# Shaping a minibinder for TnpV

The starting design is an 82-residue minibinder with four helices, and modelling cannot say with confidence how it sits on its target, the TnpV protein from Bacillota. Every structure and every change in binding described here comes from computation, and none has been checked by experiment.

Target sequence: MTDTLFEQLGGTYTQTGDYLLPDLSLPAEKDNRPIGIWGQRRLRHLKQYHKAIYYNLLTSGKLHSHLADVEEQAQDLFYRLVKEYAEKEGITEQLKSTDQMKWVGKMSAIRNAATEIINRELIYT

Starting binder: MKKIYIPPEDLKVFIAFIYVAQIENNKEYQKIVKKLYEILISLIKKGIPPEELKEEFYKKVEKELKKDKKFDELYEIFKLFQ

A model of the two together, with the target as the first chain:
Amino acid sequence: MTDTLFEQLGGTYTQTGDYLLPDLSLPAEKDNRPIGIWGQRRLRHLKQYHKAIYYNLLTSGKLHSHLADVEEQAQDLFYRLVKEYAEKEGITEQLKSTDQMKWVGKMSAIRNAATEIINRELIYT
Amino acid sequence: MKKIYIPPEDLKVFIAFIYVAQIENNKEYQKIVKKLYEILISLIKKGIPPEELKEEFYKKVEKELKKDKKFDELYEIFKLFQ
């Protein structure tokens, strides 16, 4: 069994004269999950520091699904960590309404801490 | 008159470019991929035989990628498949 990269990506053809040529964009029906900030960071890290893994994922047609997996895992972890840290520090919606600047400062620090964990655990591995 | 099917394996480097340009949502990569596609169509209209089309197309691909350092990543991918 050999799946070409094009077939793995769900590629289609358009007839041009007597030829069938691959389309310039790939259909969304295969893995079409969005790649956000976390996935983009993972991509940059792979290209800079793990070129062998990057090229393997590219040539096997698994690059997008890997980046989308990382994006989803990072988003889930970020949400969970921010919620957990805010609860541990007693940061409430009441604080937001009574002292917004303090709330912003505390939440910014929490988001930074969560980001450091995500970078270490999911992005820069 | 029979349809001429270009095997995806013959164009797999170009298909990898399409994939990378789409994943990165890179406007410059999208532009060069479109230009390369137009070059492929031009070669077909000139009557380049199907058995020579891959080689002639990839000669032009290499020329275009060498013109600008911003395409160095695509050039690395191109060389990987040679």

Each mutant is built from, and compared with, the parent sequence, meaning the best design so far.

## The binder's helical surfaces

What happens with Ile23Ala, which trims a side chain in the binder's first helix whose target partners are unknown?

Prediction: The mutant scores level with the parent sequence and is set aside. Its position on the target remains uncertain.

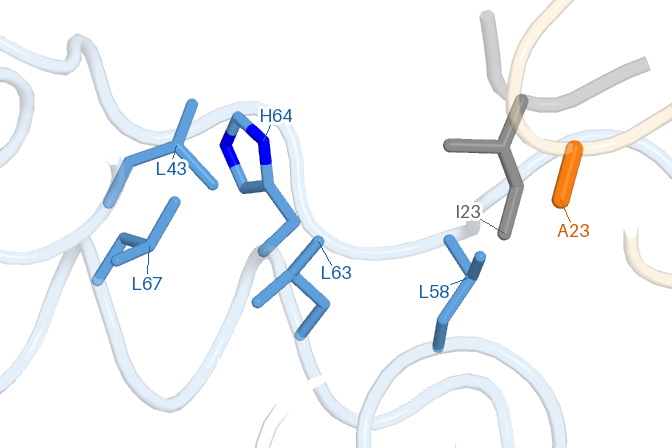
Ile23Ala, with the old side chain in gray, the new one in orange, and target Leu43, Leu58, Leu63, His64 and Leu67 in blue. In every panel, a dashed line is a polar contact in that particular model; the description keeps to bonds found in a majority of the models.

How do Ile77Pro and Leu80Phe fare together in the binder's fourth helix?

Prediction: The pair is inferior by the score and is dropped. Proline tends to disrupt helices, which may explain this, but the two effects cannot be separated.

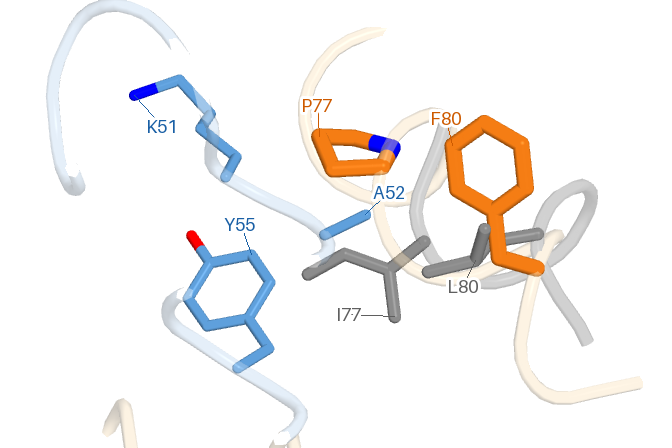
Ile77Pro and Leu80Phe near target Lys51, Ala52 and Tyr55, with the old binder overlaid on the new pose.

What does Tyr37Gly do, removing an aromatic side chain from the binder's second helix?

Prediction: Predicted binding is reduced, so tyrosine stays. Lost packing surface or a more flexible helix could be responsible.

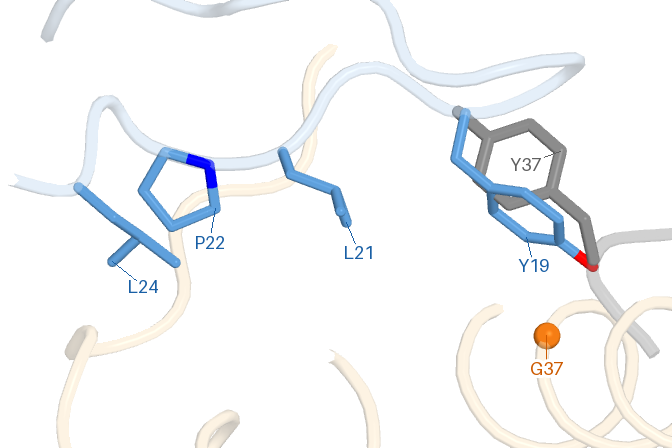
Tyr37Gly near target Tyr19, Leu21, Pro22 and Leu24.

What about Tyr37Leu, which supplies a hydrophobic residue well suited to helices?

Prediction: It too scores below the parent sequence, suggesting that helix stability is not the whole story.

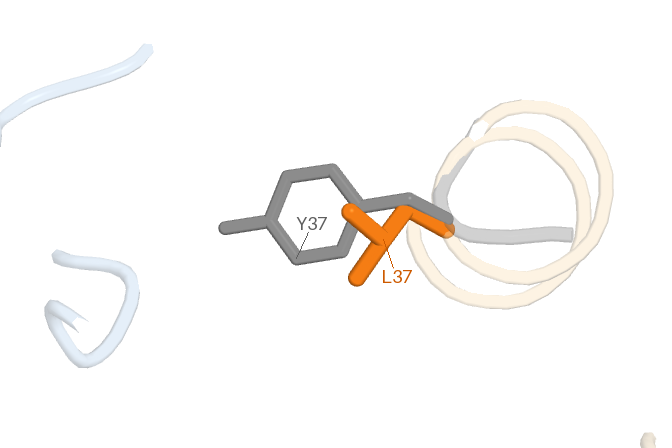
Tyr37Leu, with the old binder overlaid on the new pose and no target residue near enough to draw.

How does Tyr37Phe compare, keeping the ring and removing only the hydroxyl?

Prediction: The swap is predicted to destabilize the complex. The hydroxyl may matter, though no reliable pose identifies a partner for it.

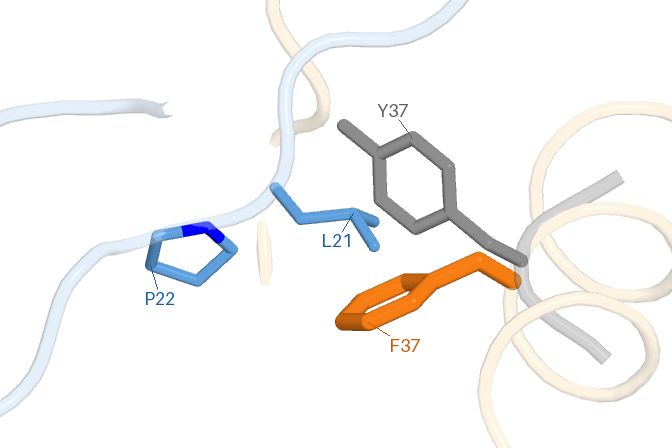
Tyr37Phe near target Leu21 and Pro22, with the old binder overlaid on the new pose.

Farther along the second helix, what comes of Ile44Gln, which trades a hydrocarbon for a polar amide?

Prediction: This mutant is inferior by the score and is discarded. The position may prefer a hydrophobic residue, but there are no dependable contacts to consult.

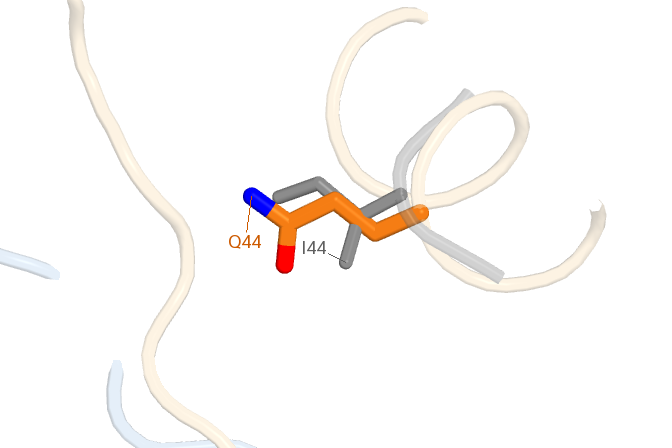
Ile44Gln, with the old binder overlaid on the new pose and no target residue within drawing range.

How does the binder respond to the branched side chain of Tyr37Ile?

Prediction: Predicted binding is reduced, and the placement is still unresolved. Like the earlier replacements here, isoleucine lacks tyrosine's polar tip, a possible common cause.

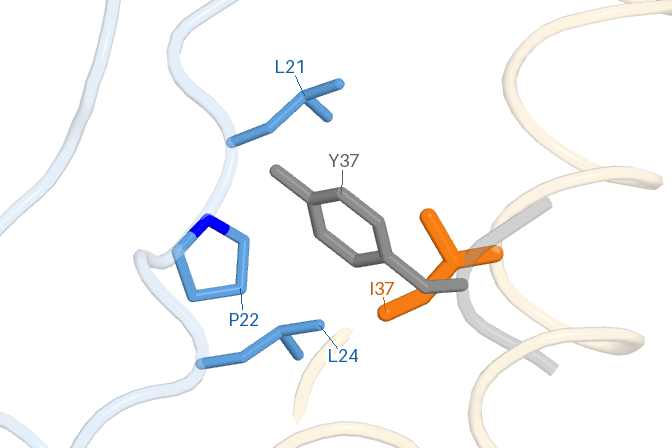
Tyr37Ile near target Leu21, Pro22 and Leu24.

What follows from Tyr19Leu, an aromatic-to-aliphatic swap in the binder's first helix?

Prediction: Predicted binding is essentially unchanged, and no clear docking emerges. The starting design remains the parent sequence.

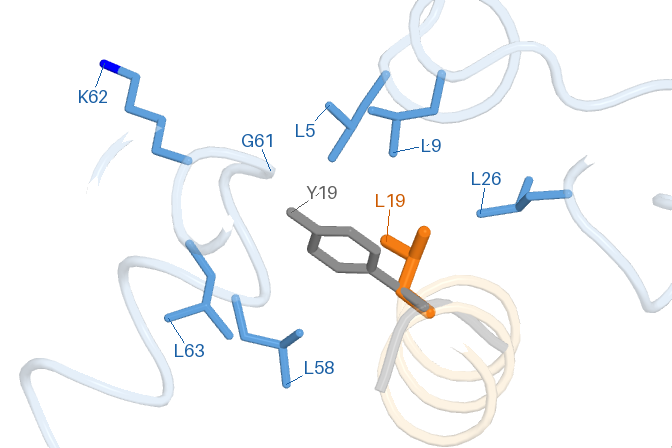
Tyr19Leu among target residues including Leu9, Leu26, Leu58 and Leu63.

What if charges are rearranged by Lys3Ala in the binder's N-terminal loop and Leu11Lys in its first helix, while Glu76Asp shortens an acid in its fourth?

Prediction: The trio scores below the parent sequence and is dropped. Without a trustworthy pose or separate swaps, the cause is unknown.

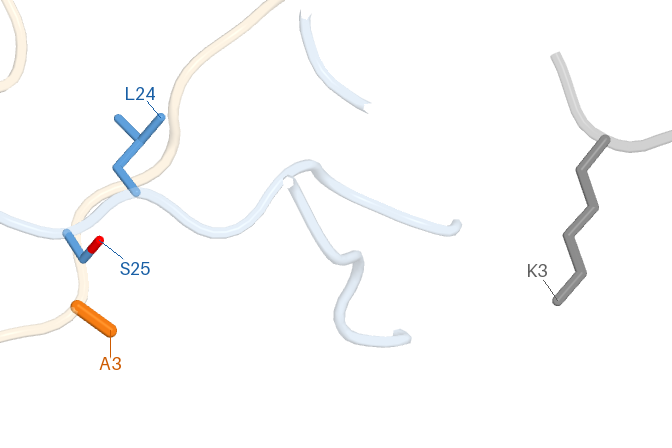
Lys3Ala near target Leu24 and Ser25, with the old binder overlaid on the new pose.

What happens when two binder leucines with no established partners become aromatic, through Leu11Tyr and Leu80Phe?

Prediction: The pair is predicted to stabilize the complex, and this mutant becomes the parent sequence. The binder now has a well-defined placement, with its Phe80 against Ala52 and Tyr55 on a target helix, while its Tyr11 makes no consistent contact. A broad ring plausibly suits that methyl-and-aromatic surface, but neither swap can take sole credit.

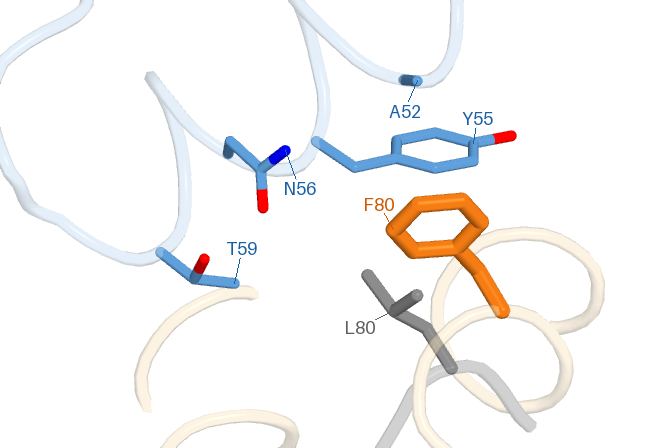
Leu80Phe beside target Ala52, Tyr55, Asn56 and Thr59.

## The central groove and the target's strands

Binder Tyr19 now rests against target Leu9 and Leu58 and hydrogen-bonds to the backbone of target His64. What does Tyr19Arg do?

Prediction: Arginine is superior by the score and is carried forward. It lies against target Leu26 and Leu58 and hydrogen-bonds to the backbone of target Pro27. Binder Ile6, Ile15 and Ile18 gain contacts with target Pro22, Thr59 and Ser25, respectively, while binder Ala16 leaves target Leu58 and binder Glu73 loses its hydrogen bond to target Tyr54. Arginine's long stem probably suits the leucines while its tip reaches the loop backbone, something leucine, tried in an earlier parent sequence, cannot do.

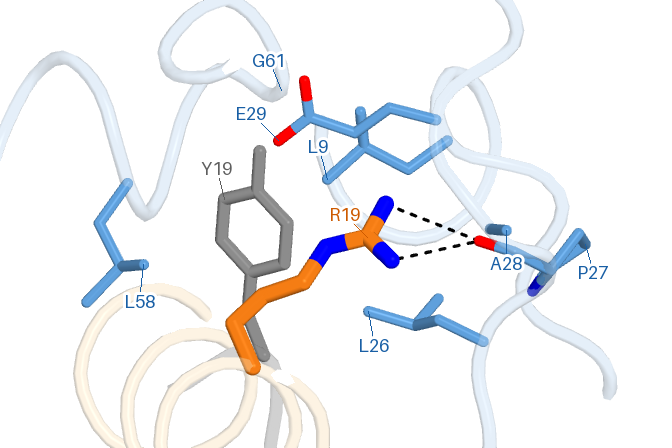
Tyr19Arg among target residues including Leu26, Pro27, Leu58 and Gly61.

In the binder's N-terminal loop, Tyr5 touches Tyr19 on a target strand. How does Tyr5Pro fare?

Prediction: Predicted binding is improved, and proline joins the parent sequence. It contacts target Tyr19 and Leu21. Binder Lys3 also settles against target Asp18 and Tyr19, and binder Pro8 against target Thr4, although target Pro22 loses its contact with binder Ile6 and its backbone hydrogen bond to binder Tyr37. Proline may stiffen the loop in a shape that fits the strand.

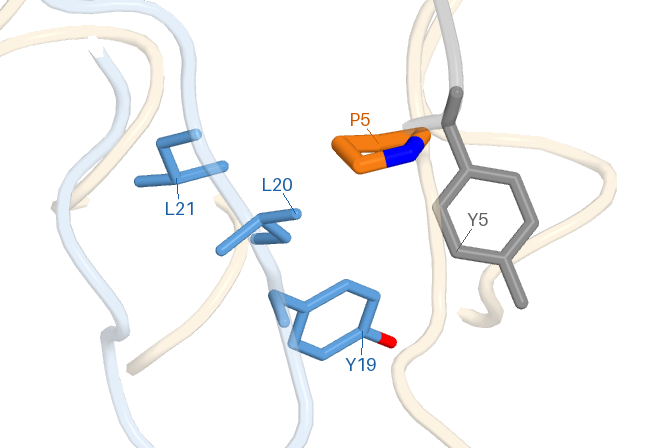
Tyr5Pro beside target Tyr19, Leu20 and Leu21.

Binder Lys3 pairs its backbone with target Asp18 and Leu20 and leans on Asp18 and Tyr19. In the binder's first helix, Val20 touches target Leu58, and Ile23 only grazes target Leu58 and Leu63. What comes of combining Lys3Leu, Val20Leu and Ile23Phe?

Prediction: The mutant scores above the parent sequence and replaces it. Binder Leu3 and Leu20 keep their predecessors' partners, while Phe23 reaches target Leu43, Leu63, His64 and Leu67. Binder Arg19 adds target Gly61, binder Glu73 regains its bond to target Tyr54, and binder Phe81 loses target Thr59. Fuller coverage of the target's hydrophobic helical surface is a plausible reason, though no swap is isolated.

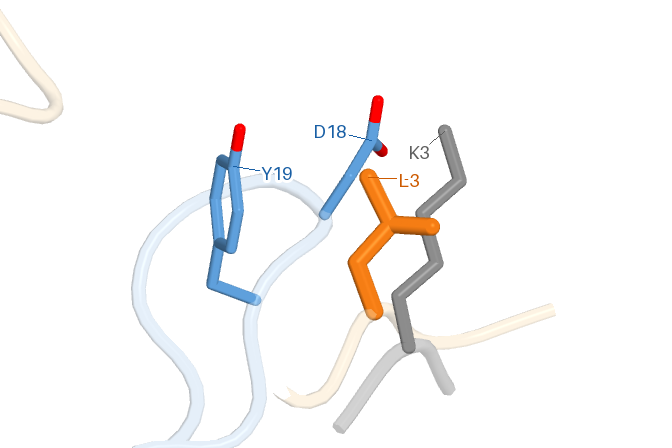
Lys3Leu beside target Asp18 and Tyr19.

## Target Tyr55 and the strand edge

Binder Ile77, in the fourth helix, sits against target Tyr55. What is the effect of shifting its branch point with Ile77Leu?

Prediction: The swap is predicted to destabilize the complex, so isoleucine stays. Leucine still touches Tyr55 and binder Phe81 recovers target Thr59, but binder Pro8 and Arg19 lose target Thr4 and Gly61, respectively. The local contact does not explain the result; the altered shape may nudge the whole binder.

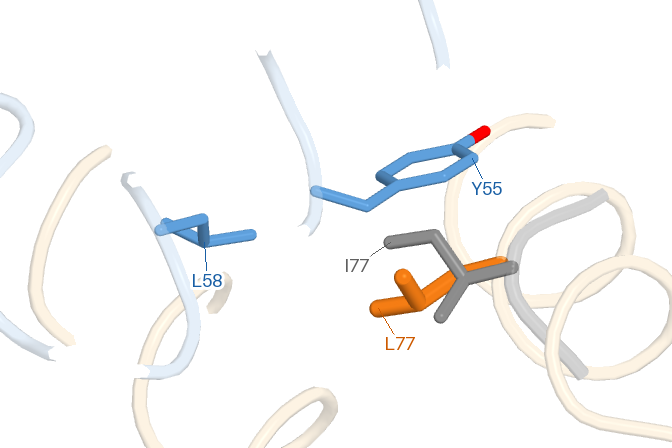
Ile77Leu beside target Tyr55 and Leu58.

Binder Leu3 lies along target Asp18 and Tyr19, binder Phe23 covers the patch around target Leu63, and binder Tyr37 touches target Leu24. What happens when Leu3Lys, Phe23Lys and Tyr37Glu make all three charged?

Prediction: Predicted binding is about the same, and the parent sequence is kept. Lys3 preserves the backbone pairing, while Lys23 has no lasting partner. Glu37 touches target Leu24 and hydrogen-bonds to its backbone, despite the like charge of target Asp23 nearby. Binder Ala16 gains target Leu58 and Thr59, and binder Lys12 moves from target Leu5 to Thr59, while binder Lys2 and Arg19 each lose some packing. Gains may offset losses, so neither ring appears indispensable in this setting.

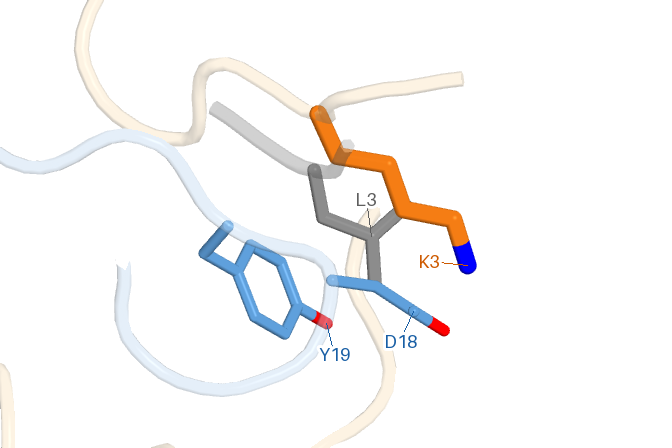
Leu3Lys beside target Asp18 and Tyr19.

Binder Lys2 hydrogen-bonds to target Gln15 and lies against Gln15 and Leu20, while binder Phe81 meets target Tyr55. How do Lys2Arg and Phe81Tyr fare together?

Prediction: The mutant roughly ties with the parent sequence and is not adopted. Arg2 retains only target Leu20, Tyr81 merely brushes target Tyr55 and Thr59, and binder Pro50 parts from target Tyr19. The lost contacts may contribute little.

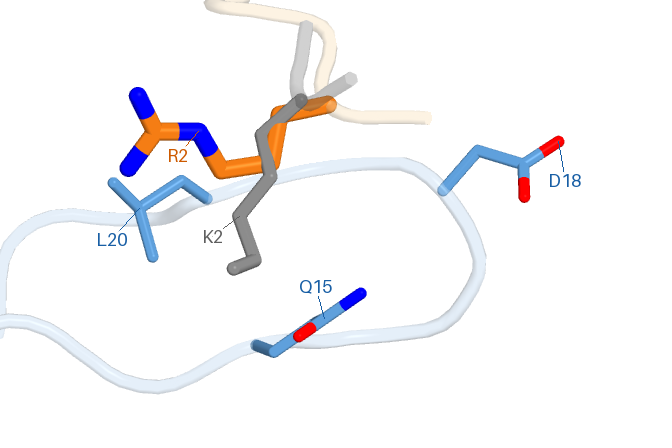
Lys2Arg beside target Gln15, Asp18 and Leu20.

What does Leu3Phe do, enlarging the binder side chain that rests on target Asp18 and Tyr19?

Prediction: The score hardly moves, and leucine stays. Phe3 keeps the same packing and backbone hydrogen bonds, though binder Lys2 loses target Leu20. Lysine, leucine and phenylalanine all support this pairing, suggesting that the backbone matters more than the side chain here.

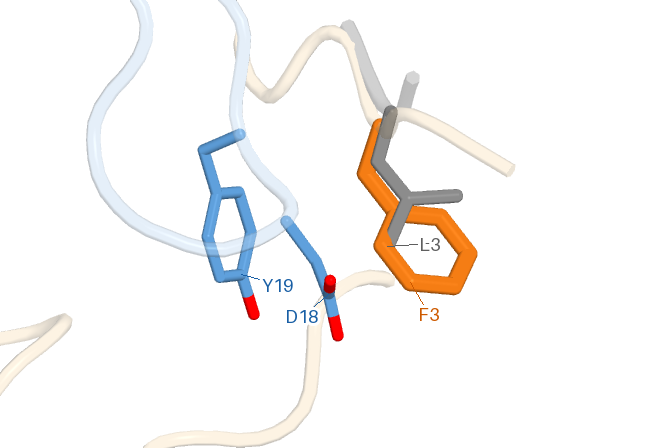
Leu3Phe beside target Asp18 and Tyr19.

## The interface as a whole

The best design carries Lys3Leu, Tyr5Pro, Leu11Tyr, Tyr19Arg, Val20Leu, Ile23Phe and Leu80Phe. It scores far above the start, and its interface is predicted with confidence.

Final binder: MKLIPIPPEDYKVFIAFIRLAQFENNKEYQKIVKKLYEILISLIKKGIPPEELKEEFYKKVEKELKKDKKFDELYEIFKFFQ

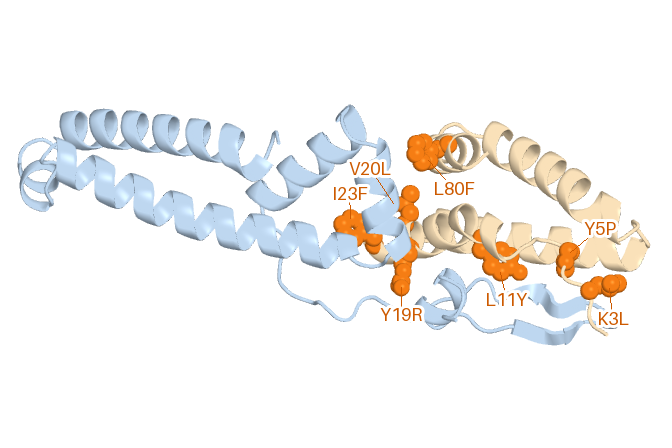
The whole final complex, with the target in pale blue, the binder in pale orange, and side chains that differ from the start as orange spheres.

Along the target's strand edge, the predictions favor backbone pairing through binder position 3 and a proline at position 5 against target Tyr19 and Leu21, which binder Ile44 also covers. In the center, they favor binder Arg19, which combines packing with a hydrogen bond to the target's loop backbone. Nearby, binder Ile15 and Ile18 supply hydrophobic surface, and binder Tyr11 now meets target Phe6, Tyr13 and Pro22.

Against the target's helices, the favored design places hydrophobic side chains: binder Leu20 on Leu58, binder Phe23 around Leu63, and binder Ile77 and Phe80 on Tyr55. Support for the swaps at 11, 20, 23 and 80 comes only from combinations. Binder Glu73 and Glu76 add modelled salt bridges to target Lys47 and Lys51, respectively.

Binder position 37, beside target Leu24, appears to suit a side chain that can both pack and hydrogen-bond, with tyrosine retained and glutamate tolerated in one combination. The predictions argue against glycine or purely hydrophobic residues there, glutamine at 44, leucine at 77 and, less directly, proline within the fourth helix.